# Substitutions in a minibinder against a GntR family regulator

The target was a GntR family transcriptional regulator from Planococcaceae.

Target sequence: MEKITKQATLADRAYEYIKKMIITGELKPGQELPEEKLAHELGISRTPLREALKRLAIDALIELRKPKPAIVAAFTSQDIVEIMELRRLLEIKGLENLTDDKQRPAIDRLTNNIKRQLQAVEEKKVVEFMDLDQEFHSLLYQNHRNNRLKEMINNVNSGGSRAFLLLSDTAADSSKKAYEEHLSILEAIKQGDVEKAKQQLNIHLDNIESRLLKYSTQEEL

Starting minibinder: MKSIAEQLKEAIEFLKKLKEEAAKQGKTQAQVMYDAYDNDDDIEELSKKWVRAKRLLFLLFAS

Structure prediction before any mutation:
Amino acid sequence: MEKITKQATLADRAYEYIKKMIITGELKPGQELPEEKLAHELGISRTPLREALKRLAIDALIELRKPKPAIVAAFTSQDIVEIMELRRLLEIKGLENLTDDKQRPAIDRLTNNIKRQLQAVEEKKVVEFMDLDQEFHSLLYQNHRNNRLKEMINNVNSGGSRAFLLLSDTAADSSKKAYEEHLSILEAIKQGDVEKAKQQLNIHLDNIESRLLKYSTQEEL
Amino acid sequence: MKSIAEQLKEAIEFLKKLKEEAAKQGKTQAQVMYDAYDNDDDIEELSKKWVRAKRLLFLLFAS
């Protein structure tokens, strides 16, 4: 009885191996994952492979399809462009409301968040940084009066699988760069310089879009 | 072609229904999806909806 739980299953090992191949880009966004070929290459039967693929689908790293092969999940370039357009509208407006009203409690929350981001970067706590990053941007959204948007944010967990965040070039280096960009935004807010704060936020959002586009499946517009 | 606003609305509705179903079963949303993948019915549509919802929310908060 104990031997059944004693070691990583073949499914667990296949899951970690395929996840690593997705994260490193050896399996590219939109690439098909034919079960027979993949099982052969891994030296396992289809049963543990199918279990691993279900785990990857739960992580939103792949899409299961039947009878077609699963595919590596992808953002299209169009999805990224359209979402980033929406983010620019929402975050810039939230920033204007924040700096125009001189809301000390909101600025204090941003300041505490940025301090925790630095600590997470220094301690190489990438998952903690990702939670703090989501909180930072959520604080900008909170200055909206749009109840539909607030409902969306409140009714959904923190957003995508943390595994998506590992698709960036280097998670640790990306975290440090994002922290520095967030700090520049906060510094401008503290100076009361609305136009500089907006400029820094636009630069940050442009950088996010560039990072995401590097990993997307290209779709000609 | 669906606008991004329509896609976000569909993702929120899907996740809200999934949250209600998970509560009825005493499971997490991930557990409900995992079990649904075993039943073979509409795997492609369910996986598509799940992955799209999670990815759209990721894009809204990614840095």

Every structure and binding outcome here was predicted by computation, and none was measured in an experiment.

## Y37V

The first mutant, Y37V in the binder's second helix, ranked far worse than the starting design, our baseline. The tyrosine had rested against target K54, A57, I58 and L64, and with valine the binder could not be placed reliably. A short, branched side chain probably could not cover the patch that the ring had spanned, so Y37 stayed.

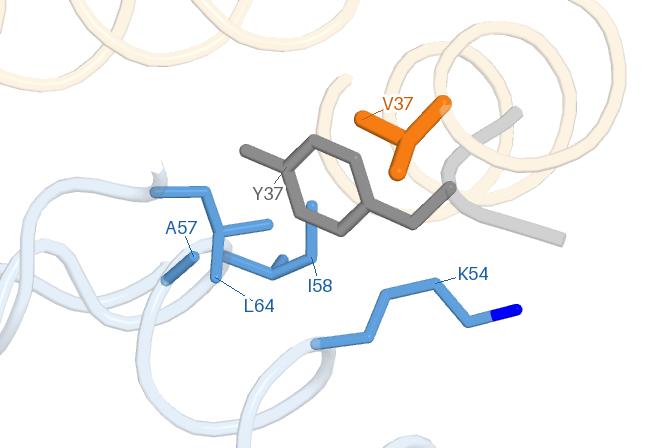
Y37V beside target K54, A57, I58 and L64, with the old side chain gray, the new one orange and the target's residues blue. Dashes in these pictures mark polar contacts in a single prediction; the text follows the consensus of the predictions, so the two can differ.

## Y34Q

One turn back along that helix, Y34Q came out level with the baseline. Tyrosine had hydrogen-bonded to target E51 and touched K54 and I58, whereas glutamine kept only I58. Elsewhere, binder K48 met target E63. This ring seemed dispensable, but with nothing gained in rank, the substitution was not kept.

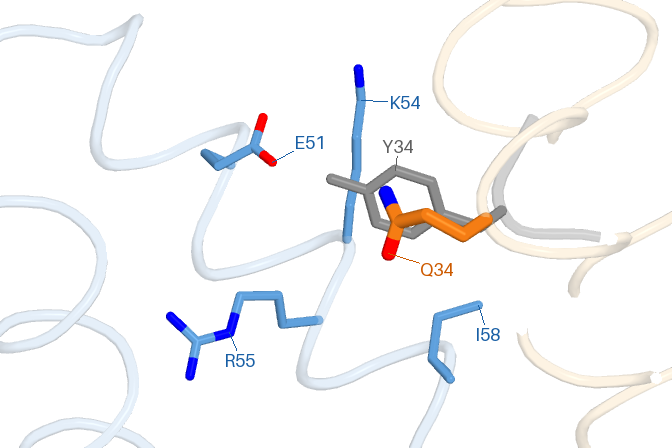
Y34Q with target E51, K54, R55 and I58.

## A30L

Predicted binding was weaker with A30L, also in the second helix. Alanine had only grazed target I58, and leucine did no more despite its bulk. The contacts did not explain the drop, and alanine remained.

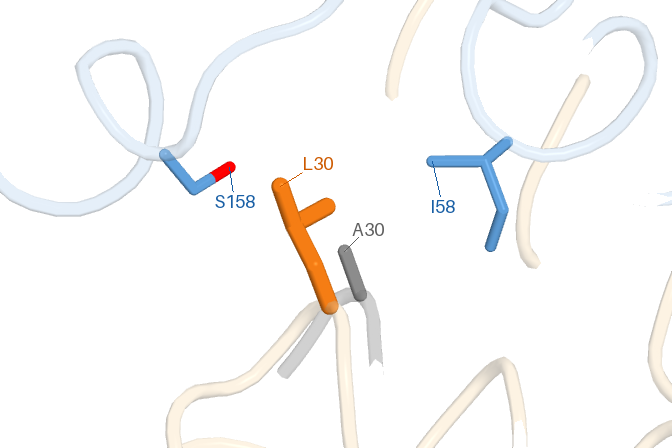
A30L near target I58 and S158.

## Q7L/L15V/R55K

The triple mutant Q7L/L15V/R55K came out far behind in the prediction. In the first helix, position 7 lost a faint contact with target D79, and position 15 gave up target V156 to merely brush N155 and S158. In the third helix, lysine preserved the arginine's hydrogen bond to the target A74 backbone and its contacts with F75 and F164, but no longer lay against A73 and A74. Thinner packing may have mattered, though no single substitution could be blamed, and all three were dropped.

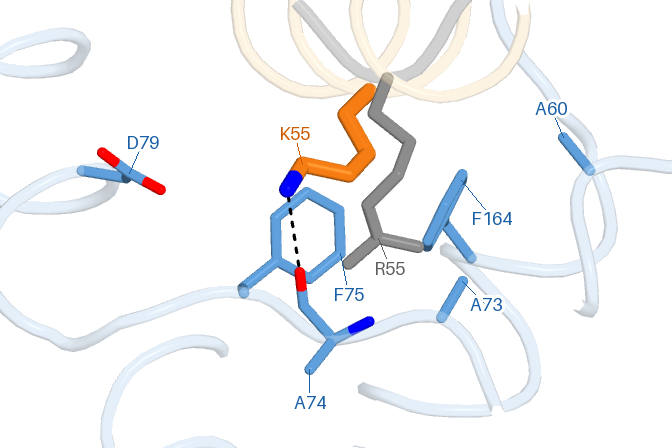
R55K among target A73, A74, F75 and F164.

## E44N

E44N, in the third helix, left the ranking about unchanged. Glutamate had formed a salt bridge with target K68. Asparagine gave that up, stayed against target R65, and reached K66, hydrogen-bonding to its backbone. Binder I43 and K48 also gained contacts with target K66 and E63, respectively. It looked like an even trade, and the baseline stood.

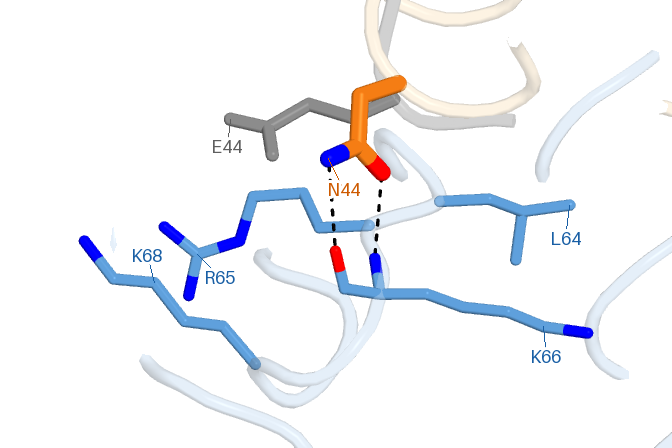
E44N alongside target R65, K66 and K68.

## L15V/S47A/L57Y

With L15V/S47A/L57Y, predicted binding was far weaker, and no trustworthy complex emerged. Both leucines had touched target V156, while binder S47 had hydrogen-bonded to the backbone of target L64. A shortened side chain, a missing hydroxyl or a bulky new ring could each have contributed. None was carried forward.

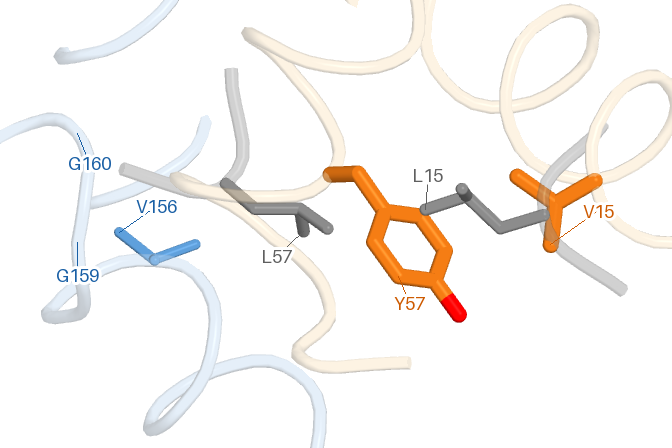
L57Y and L15V with target V156, G159 and G160.

## L8K

Back in the first helix, L8K ranked far worse and was discarded. Leucine had made only glancing contact with target L86 and M152, yet lysine left the binder's placement uncertain. Why such a large effect? Perhaps a charge was costly in these hydrophobic surroundings, or it disturbed the packing of the binder's own helices.

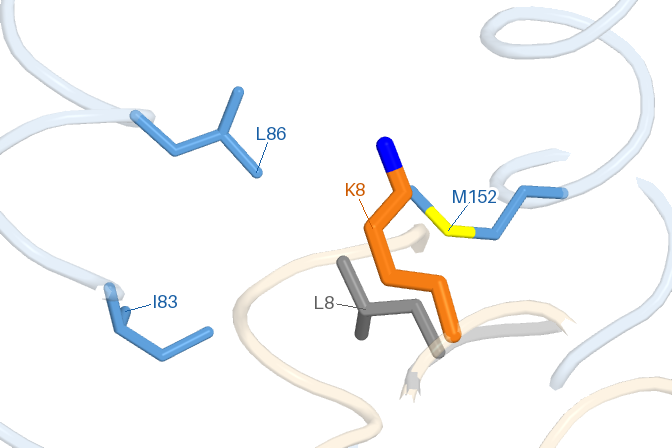
L8K laid onto the baseline's pose, near target I83, L86 and M152.

## Y34E/E44N/F61E

Y34E/E44N/F61E came out ahead in the prediction and became the new baseline. Binder E34 kept contact with target I58, although it sat near the like charge of E51. Binder N44 again bonded to the target K66 backbone. At the end of the third helix, F61 had lain against target Q134 and Y141, and glutamate retained only Q134. Binder K48, L59 and S63 gained contacts with target E63, D79 and D133, respectively.

E44N alone had made little difference, which pointed toward one of the glutamates or the combination. A polar side chain may have suited the area around target Q134, but F61E was never tested alone.

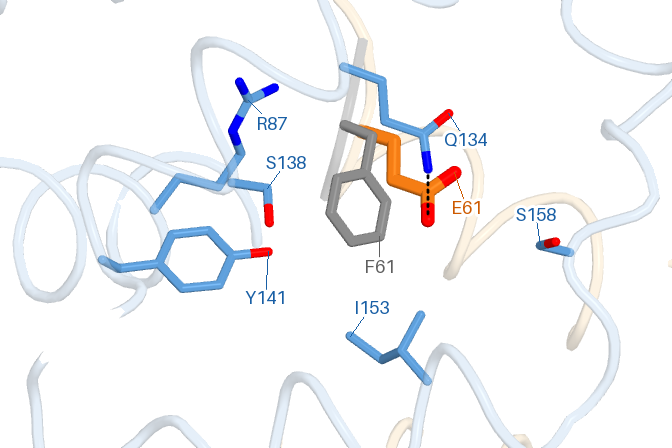
F61E with target R87, Q134, S138 and Y141.

## R55V

On that new baseline, R55V gave stronger predicted binding. Here the arginine had touched target A73 and F75 and hydrogen-bonded to the A163 backbone. Valine lost that bond and settled against target F75 and F164. Binder L8, V51 and K54 picked up target I83, A73 and G160, respectively, while binder L59 let go of target I80.

A compact hydrophobic group plausibly suited the aromatic rings and let its neighbors fit more closely. The valine joined the three earlier substitutions in the baseline.

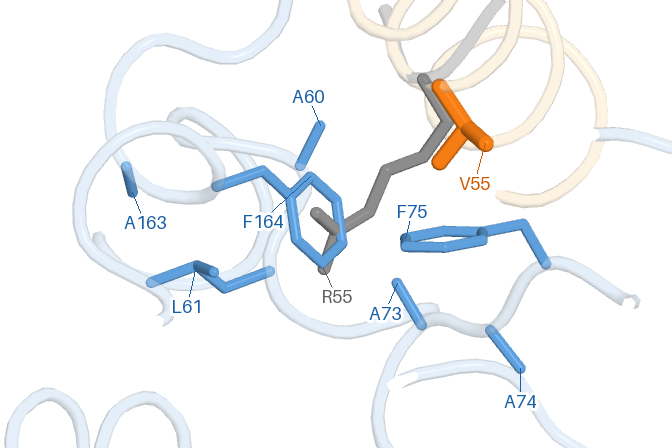
R55V among target A73, F75, A163 and F164.

## E34R/V55R/E61F

E34R/V55R/E61F ranked worse and was set aside. In the baseline, binder E34 had by now formed a salt bridge with target K54, which a positive arginine could not replace. Binder E61 had hydrogen-bonded to target Q134 and the G160 backbone, and phenylalanine exchanged those bonds for packing against Q134, Y141 and V156. Binder R55 recovered its original contacts, but binder L15, K19 and V51 each lost one of their partners.

Undoing R55V probably accounted for some of the decline, and the lost polar interactions may have added to it.

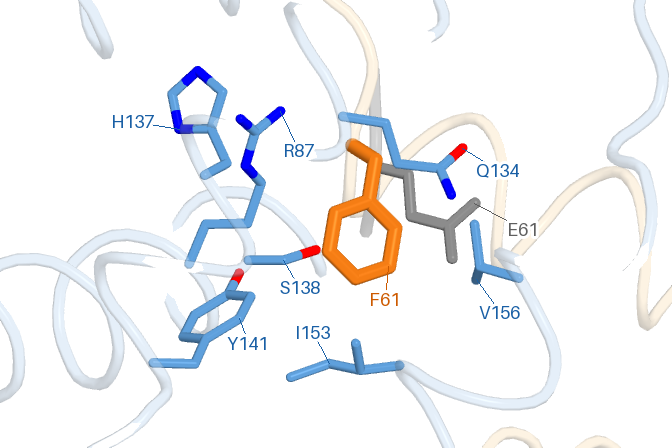
E61F with target Q134, Y141 and V156.

## F58W

Swapping one aromatic residue for another, F58W fell far behind in the prediction. From the third helix, phenylalanine had nestled among target F75, F164, L165 and L212. Tryptophan yielded no dependable arrangement, suggesting that this hydrophobic pocket had little room for a larger ring system. F58 stayed.

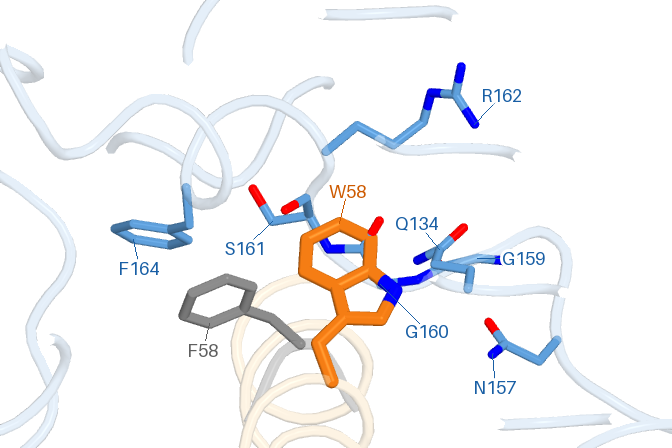
F58W laid onto the baseline's pose, with target Q134, N157, G160, S161 and F164.

## S47F/K54L/S63Q

Predicted binding was far weaker for S47F/K54L/S63Q, whose position on the target was unresolved. All three original residues had made polar contacts. Binder S47 had bonded to the target L64 backbone, binder K54 to the backbone of target G159 and S161, and the binder's terminal S63 to target D133, H137 and R211. Hydrophobic side chains at 47 and 54 offered no hydrogen bonds, and glutamine may have been too long at 63. These effects could not be separated, and the baseline held.

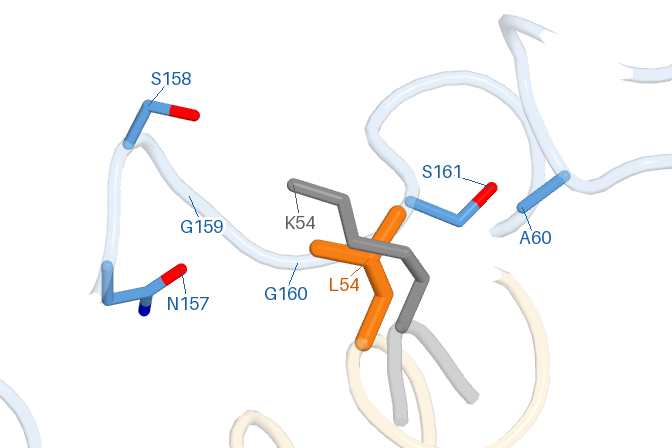
K54L laid onto the baseline's pose, beside target A60, G159, G160 and S161.

## K48A

K48A, in the third helix, ranked about the same as the baseline. Lysine had leaned against target E63, which alanine scarcely reached, and binder L57 gained a contact with target G159. Despite their opposite charges, the lysine and glutamate apparently contributed little together. The substitution was not adopted.

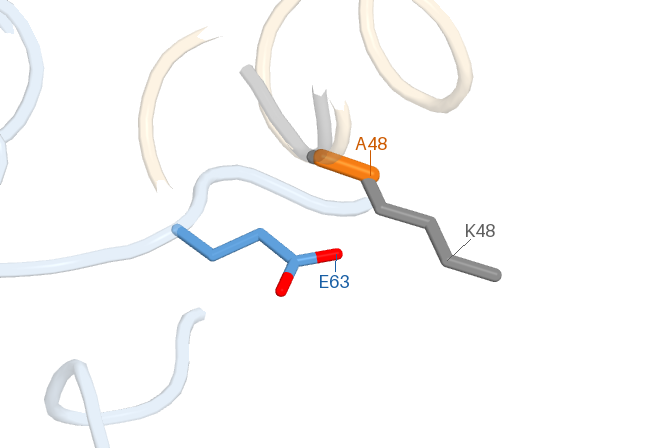
K48A opposite target E63.

## L8I/N44S/S47K

L8I/N44S/S47K came out far behind in the prediction, with no reliable bound structure, and was dropped. Binder L8 had touched target I83, while binder N44 and S47 had bonded to the backbone of target K66 and L64. A long lysine may not have fitted where serine approached so closely, although the new branching at 8 or the shorter reach at 44 could also have mattered.

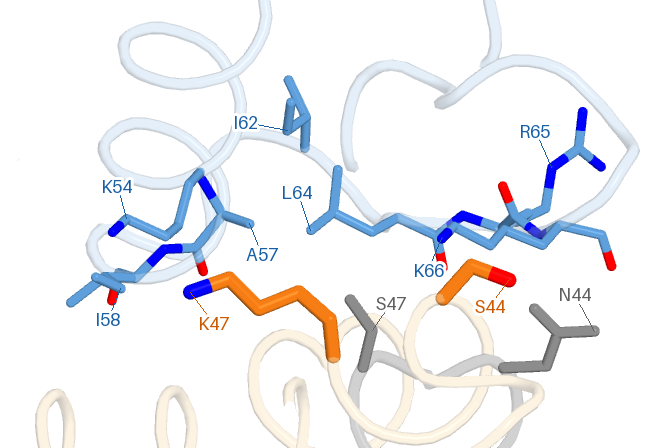
S47K and N44S laid onto the baseline's pose, with target I62, L64, R65 and K66.

## I4F/Q29M/S47R

I4F/Q29M/S47R ranked far worse, and its placement was also in doubt. In the first helix, binder I4 had sat against target E82 and I83. In the second, binder Q29 had hydrogen-bonded to the target V156 backbone, a role that methionine's side chain could not fill. Arginine replaced the small serine beside target L64. Crowding and lost hydrogen bonds were both plausible causes, and none of the substitutions was kept.

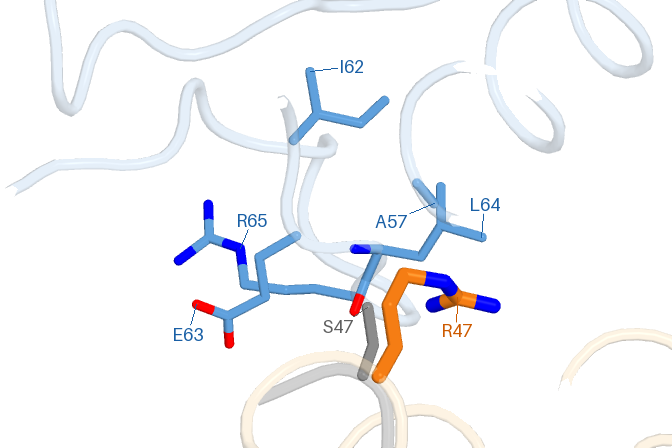
S47R laid onto the baseline's pose, near target A57, I62, E63, L64 and R65.

## I43W/N44D/L59Q

For I43W/N44D/L59Q, all in the third helix, predicted binding was far weaker. Tryptophan extended the contact at 43 from target L64 to R65 and K66, but aspartate lost the asparagine's bond to the K66 backbone. Glutamine at 59 kept target F75 and I83 and bonded to the I80 backbone, while losing D79 and L212. Elsewhere, binder D41 and L57 gained contacts, but binder L15, K19 and D40 lost theirs with target V156, N155 and K66.

A polar amide in a largely hydrophobic site may have been costly, though that effect was not isolated. The mutant was set aside.

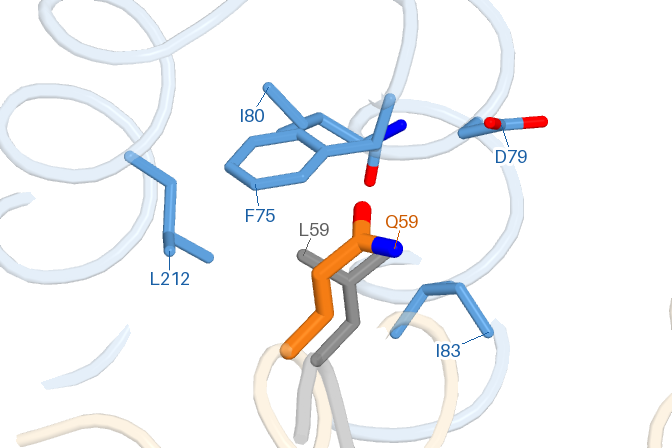
L59Q among target F75, D79, I80, I83 and L212.

## Y34E/E44N/R55V/F61E

That left Y34E/E44N/R55V/F61E as the best design overall. It ranked far better than the start, and its interface was predicted with confidence.

Final sequence: MKSIAEQLKEAIEFLKKLKEEAAKQGKTQAQVMEDAYDNDDDINELSKKWVRAKVLLFLLEAS

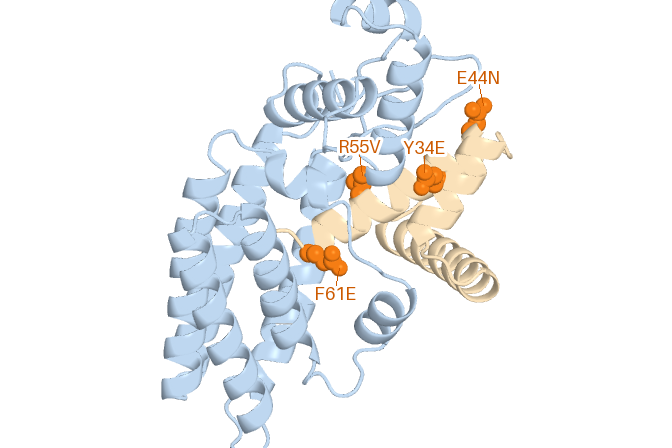
The whole final complex, with the target pale blue, the binder pale orange and the Y34E/E44N/R55V/F61E side chains as orange spheres.

So what did this target want from a binder? The predictions favored hydrophobic side chains of well-matched size. Binder V55, F58 and L59 covered the surface around target F75, F164 and L212, and binder Y37 spanned the patch around target I58 and L64. Single substitutions gave the clearest evidence, favoring valine over arginine at 55, phenylalanine over tryptophan at 58, tyrosine over valine at 37, leucine over lysine at 8 and alanine over leucine at 30.

Around that packing, the favored design used polar side chains to reach the target's backbone, notably binder Q29, N44, S47 and K54. Its E34 paired with target K54, its E61 with target Q134, and its S63 with target D133 and H137. Support for these came from modelled contacts and combined substitutions, so their individual worth remained uncertain. The ring at binder position 34 and the lysine at 48 appeared dispensable.

The predictions argued against shrinking binder Y37, enlarging A30 or F58, and putting lysine at position 8. More tentatively, they disfavored a polar residue at 59 and any of the tested replacements for S47: every mutant lacking that small serine ranked far worse, although each carried other substitutions too.